# Substitutions in a minibinder against UPF0738 protein CWS01_01545

Target, from Bacillaceae: MNKKLQIIKAELMEKELILSVDQSIPFDHIKAAGQMLVDSDDISFIYLLETDDQYVYLVIAKEYWSEIKESKELGVPVYISNGSEKIALEQFLEELDYLIQNIEGNGNYGEEMEKAVEAAFIQK

Starting binder, 65 residues: PERLRVEPYGKIQDEESRELYEAVSRFLDYIFDRFGDLISEELADKIEQHLDAIVMRNGLKIVRQ

A model of the two together, with the target as the first chain:
């Protein structure tokens, strides 16, 4: 099973969005894979991280979607941080845009996910 | 190990996702039908992880049966 990494807070700064994870997690062998997935069971996006021999799933739960929407509108880069290190999440905004467009009006992802994405990213 | 299957979260509405669903389904059926006795839990976990990374962009997921 995939190791999952939870966001504990999202802080939108003047030039960047910081997604904080548990400070005990070392970043030595983690890199951004540049790919995002959809988890319709948990109503979340997943950003793929790679370790030496497996994926780690950064879970982007619905509670953080407002900060992510704002970073997309401002065009600022997104990072994860453990408090002392940070990693840029390459292709984050591009992958998010692709998925939002794919989900809009698309039953593949399930009705609840479709409605949540429309409300958070597409409404108004 | 339990057999792996691909399932949609909802209705498959585009040809690309349908083709992906069918291709992954055929692969998993083939591998488990022919080699199920040889697949360890560890190998099944690896197959699941990598196929999820391929299919979850399209509203699909890998499940145990």

The site spans target strand residues M36 to D39 and Y55, nearby N2 and D41, helical E95 and Y98, and the G107 to Y109 stretch. The binder approaches with an early loop (around positions 9 to 14), its second helix, and the loop that follows. All structures and changes in binding here are computed, not measured.

Every substitution is in the binder. Each mutant is built on, and compared with, the best design so far, initially the starting sequence.

## K11->H/G59->S

What follows from changing a residue in each loop?

Result: Predicted affinity is far lower. Originally, K11 makes backbone hydrogen bonds with target G107 and N108, while G59 grazes target N108 and Y109. The mutant cannot be placed reliably, so contacts cannot identify the cause.

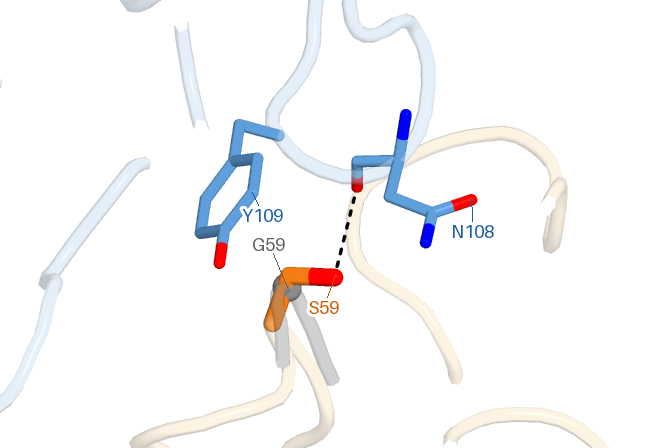
G59->S beside target N108 and Y109, with the old side chain gray, the new one orange and target residues blue. In every panel, a dashed line is a polar contact in that particular model; the text follows the consensus of the predictions, so the two can differ.

## E48->R/G59->A/K61->N

How does the binder respond to two charge changes and an added methyl group?

Result: The mutant is predicted to weaken binding greatly, and its position is uncertain. E48 had no stable contact, but strand residue K61 formed a salt bridge with target D41, which neutral asparagine cannot do. Losing G59 again is another possible cause.

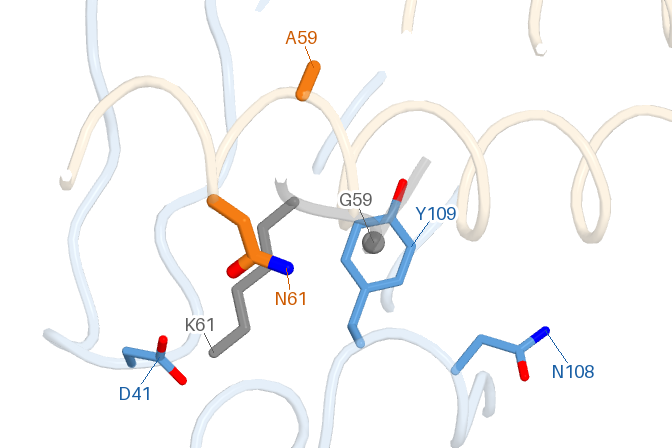
K61->N and G59->A with target D41, N108 and Y109.

## I12->P/Q13->D/M56->L

What do proline and aspartate in the early loop do alongside a helical leucine?

Result: They are predicted to destabilize the complex. L56 still meets target L37 but lacks methionine's contact with target D39 and backbone bond to V38. D13 loses glutamine's hydrogen bond to target G107, and binder K11 loses its backbone bonds. Either region could be responsible.

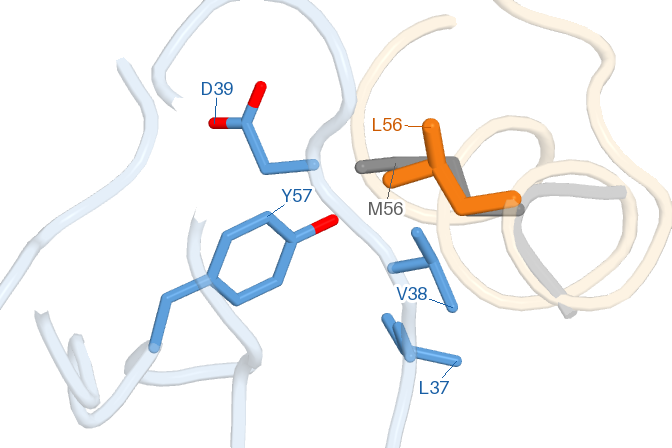
M56->L with target L37, V38, D39 and Y57.

## K11->M/K46->N

What happens when two lysines become neutral?

Result: Predicted affinity is essentially unchanged, and neither substitution is kept. M11 preserves the backbone bonds to target G107 and N108, which need no charged side chain. Helical K46 only brushed target D53, so probably had little to lose.

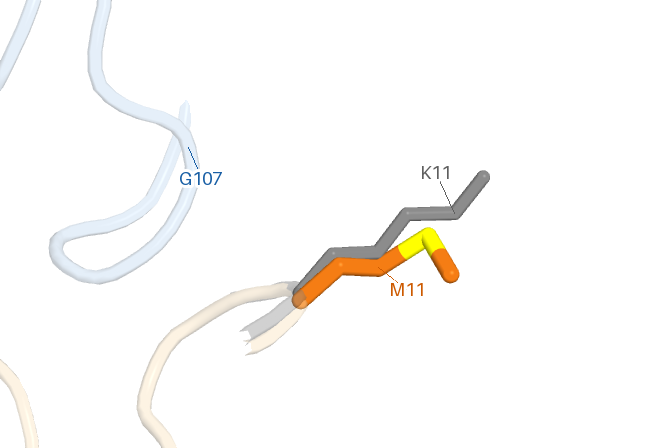
K11->M beside target G107.

## G10->T/D14->H

How does the early loop handle larger side chains?

Result: The pair is computed to be unfavorable. T10 rests against target N108 and G110 but loses glycine's backbone bond to N108, and H14 loses aspartate's hydrogen bond to the same residue. Binder Y9 and K11 also shed contacts, suggesting a displaced loop.

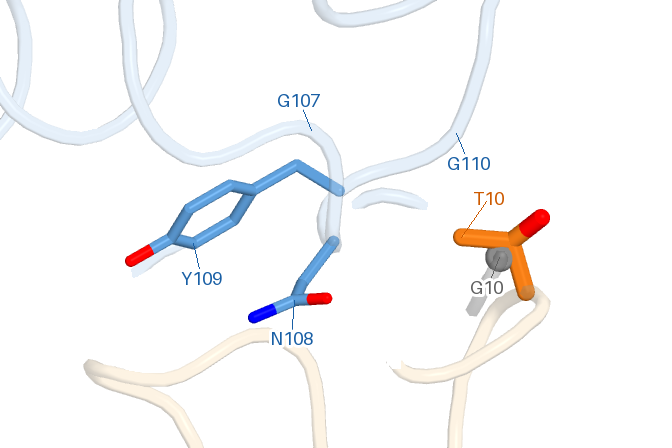
G10->T with target G107, N108, Y109 and G110.

## I12->Q/A53->V

What comes of a more polar loop and a more hydrophobic helix?

Result: Predicted binding stays about level, and the pair is set aside. V53 adds target L48 to alanine's contact with Y55 but gives up a backbone bond to target Q35. Meanwhile, binder K11 and Q13 lose hydrogen bonds to target G107. Gains and losses may cancel.

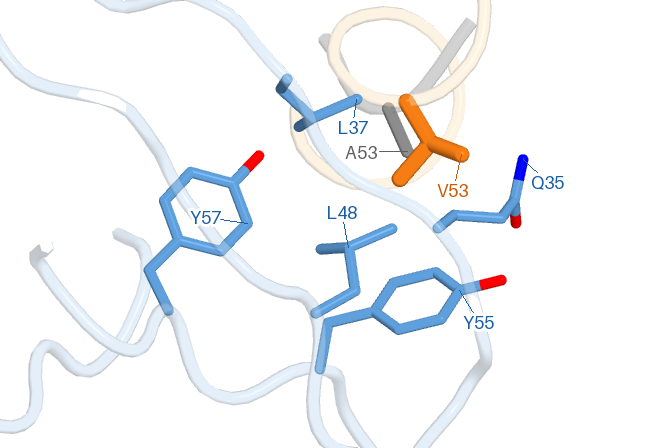
A53->V with target Q35, L37, L48, Y55 and Y57.

## D52->E/N58->R

What is the effect of lengthening two polar side chains?

Result: The pair is predicted to strengthen binding, and both carry forward. D52 hardly reached target Y57, whereas the longer E52 lies against it and forms a hydrogen bond. R58 retains asparagine's backbone bond to target N108. The contacts point toward glutamate, though this mutant cannot separate the two.

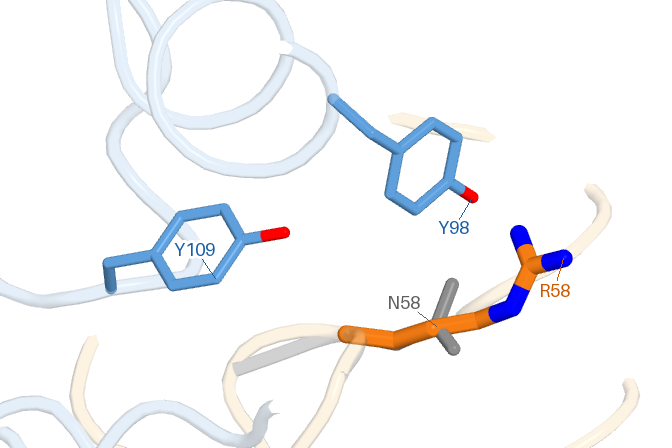
N58->R with target Y98 and Y109.

## D45->S/R57->F

What happens with serine in the helix and phenylalanine in the loop after it?

Result: Predicted affinity is lower. Binder F57 meets target Y98 and L99 but cannot reproduce arginine's salt bridge to target E95 or hydrogen bond to the M36 backbone. Position 45 stays peripheral, so the lost polar contacts are the likelier explanation.

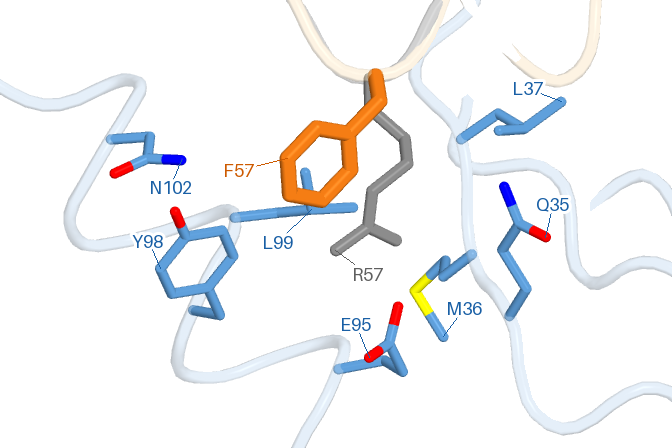
R57->F with target Q35, M36, L37, E95, Y98, L99 and N102.

## G10->Y/A53->I/M56->Y

How do three bulkier residues fare?

Result: They are predicted to destabilize the complex severely. I53 reaches target L37, L48, Y55 and Y57, and binder Y56 reaches target I46. However, backbone bonds from the original G10, A53 and M56 to target N108, Q35 and V38, respectively, disappear. Extra hydrophobic contact apparently does not compensate.

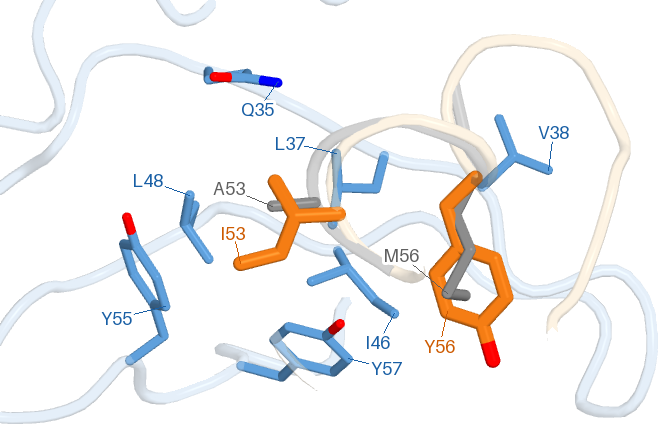
A53->I and M56->Y with target Q35, L37, V38, I46, L48, Y55 and Y57.

## A53->V

What does valine do on its own?

Result: Predicted affinity is higher, and V53 is kept. It trades alanine's backbone bond to target Q35 for a broader fit against target L48, Y55 and Y57, a nonpolar patch suited to its branched side chain. Binder Y9 also gains hydrogen bonds to target D41 and N108. The earlier neutral outcome may reflect the accompanying I12->Q or the absence of E52 and R58.

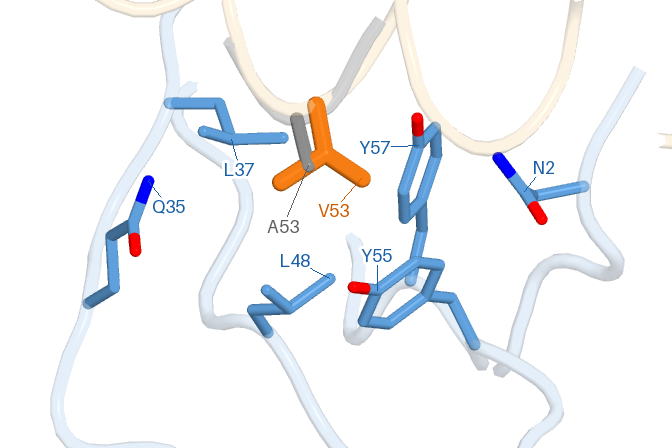
A53->V with target N2, Q35, L37, L48, Y55 and Y57.

## K11->E/G59->E

What does a glutamate in each loop do?

Result: The mutant is computed to be strongly unfavorable. E11 keeps the backbone bond to target N108. E59 presses against target N108 and Y109, while neighboring binder R58 loses its hydrogen bonds to target Y98 and N108. A side chain at 59 may push this loop out of position.

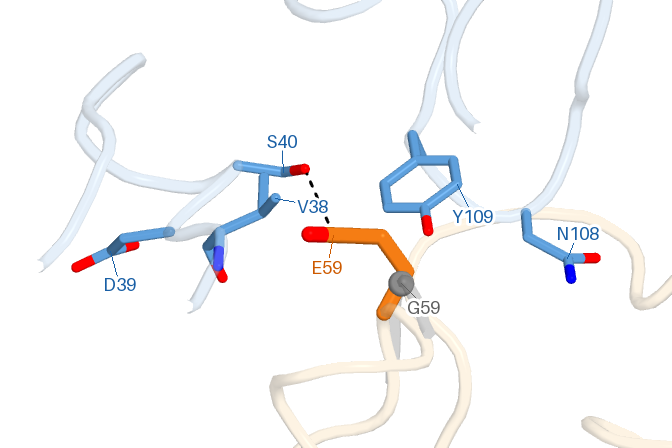
G59->E with target V38, D39, S40, N108 and Y109.

## G59->Y

What happens when only this glycine changes?

Result: Tyrosine is predicted to weaken binding sharply, leaving no trustworthy arrangement of the complex. Mutants carrying serine, alanine or glutamate here also fared very poorly. Glycine's slight contact with target N108 and Y109 probably conceals a tight space or a backbone shape that other residues resist.

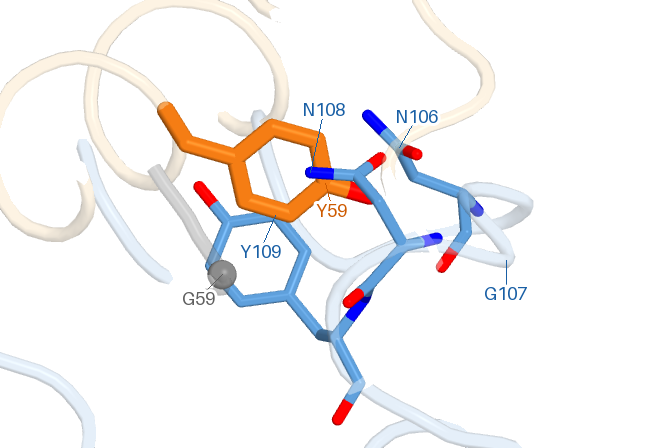
G59->Y laid onto the earlier design's pose, with target N106, G107, N108 and Y109.

## Q49->S/R57->Y/R58->Y

How do a shorter helical residue and two loop tyrosines affect the interface?

Result: Together they are predicted to weaken binding. S49 still hydrogen-bonds to target N2, though with less surface contact. The tyrosines keep their backbone bonds, but position 57 loses the salt bridge to target E95 and position 58 its hydrogen bond to target Y98. As with phenylalanine, touching target L99 seems a poor exchange.

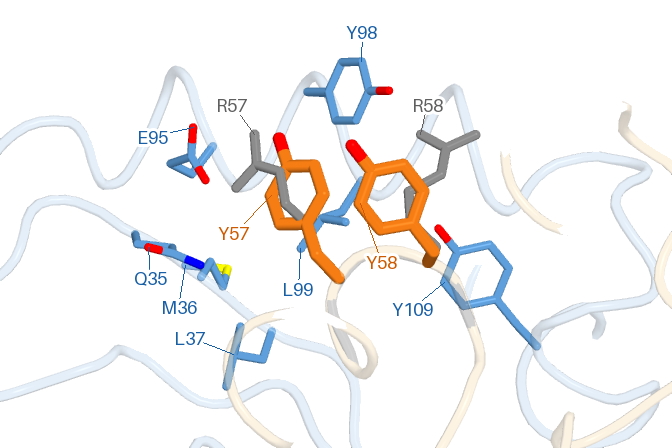
R57->Y and R58->Y with target Q35, M36, L37, E95, Y98, L99 and Y109.

## K11->P/Q49->E

What follows from a loop proline and an added helical charge?

Result: Predicted affinity hardly moves, and the pair is not retained. P11 keeps the backbone bond to target N108, which proline can accept through its carbonyl, and settles against target G107. E49 meets target N2 just as the similarly shaped glutamine did.

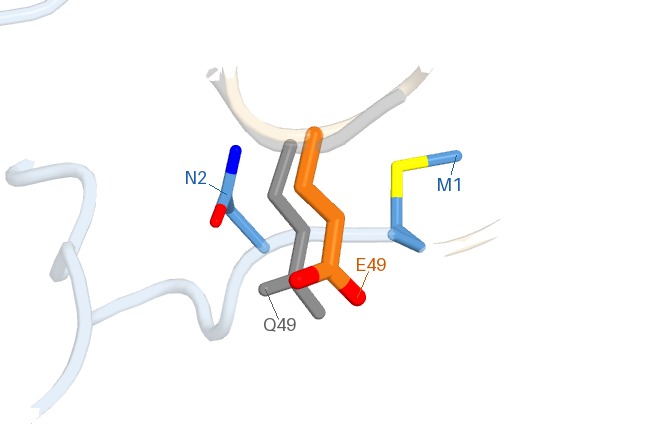
Q49->E with target M1 and N2.

## E52->D

What does shortening this acid by one carbon do?

Result: The reversion is computed to be unfavorable. Glutamate hydrogen-bonds to target N2 and Y57, whereas aspartate only skims Y57. Binder Q49 and V53 lose contacts too. With charge unchanged, reach appears decisive, supporting a role for E52 in the earlier gain.

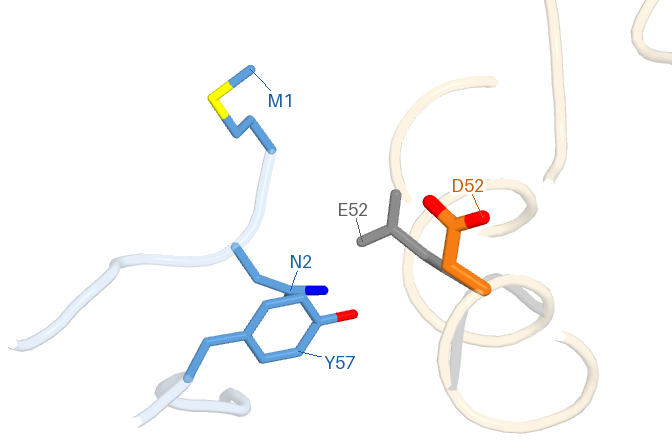
E52->D with target M1, N2 and Y57.

## P8->A/K11->P/D14->N

How does the early loop respond to a relocated proline and a neutralized acid?

Result: The mutant is predicted to stabilize the complex, and all three substitutions are kept. A8 sits more fully against target N108 than proline did, and P11 adds contact with target G107, although N14 loses aspartate's hydrogen bond to target N106. The loop may fit better overall, but no single substitution can be credited.

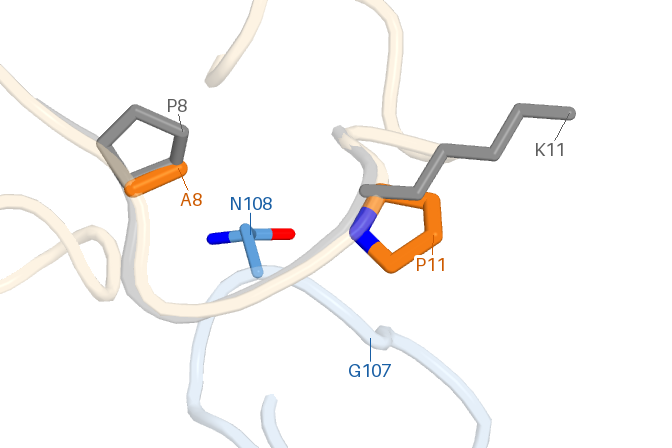
K11->P and P8->A with target G107 and N108.

## V53->S/R57->H

What happens with serine in the helix and histidine in the loop?

Result: Predicted affinity is much lower. S53 gains a backbone bond to target Y57 but loses valine's nonpolar contact with target L48 and Y57. Binder H57 offers target E95 a hydrogen bond in place of the salt bridge. Both losses plausibly contribute.

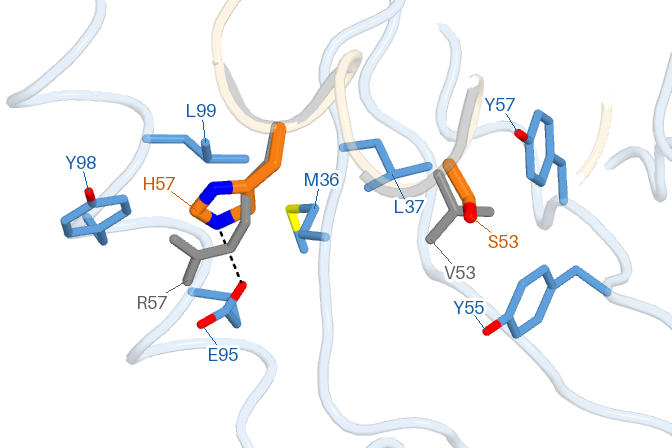
R57->H and V53->S with target M36, L37, Y55, Y57, E95, Y98 and L99.

## The final design

The best design overall carries P8->A/K11->P/D14->N/D52->E/A53->V/N58->R. Its predicted affinity is far higher than that of the starting binder, and its interface is modelled with confidence.

Final sequence: PERLRVEAYGPIQNEESRELYEAVSRFLDYIFDRFGDLISEELADKIEQHLEVIVMRRGLKIVRQ

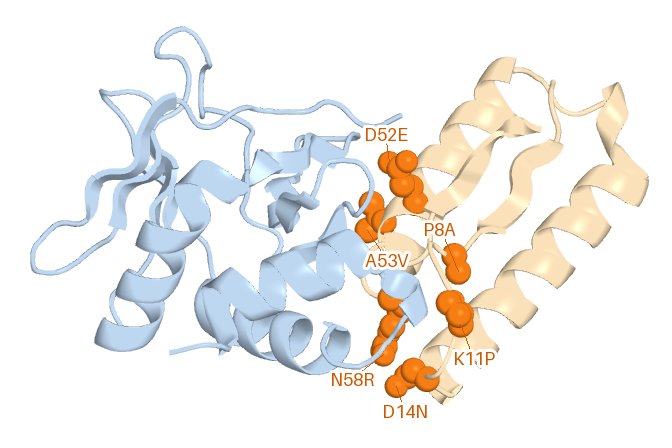
The whole final complex, with the target pale blue, the binder pale orange and side chains that differ from the start as orange spheres.

## What this target wants from a binder

On the binder's second helix, the predictions favor a compact hydrophobic valine at 53 against target L48, Y55 and Y57, and a glutamate at 52 long enough to reach target N2 and Y57. Single substitutions support both, as well as glycine at 59.

Combined substitutions suggest keeping flexible methionine at 56 along target L37 to D39, and arginine at 57 for target E95. Binder R58 hydrogen-bonds to target Y98 and binder K61 pairs with target D41, though neither is tested alone.

The early loop should preserve backbone bonds to target G107 and N108. The favored version has A8, Y9, G10 and P11, with position 11 also tolerating lysine or methionine.

The predictions argue against any side chain at 59, a shorter acid at 52 and, less certainly, aromatic rings at 57 or bulk at 10. Added contact tends to be a poor trade when it costs the loops their hydrogen bonds or salt bridges.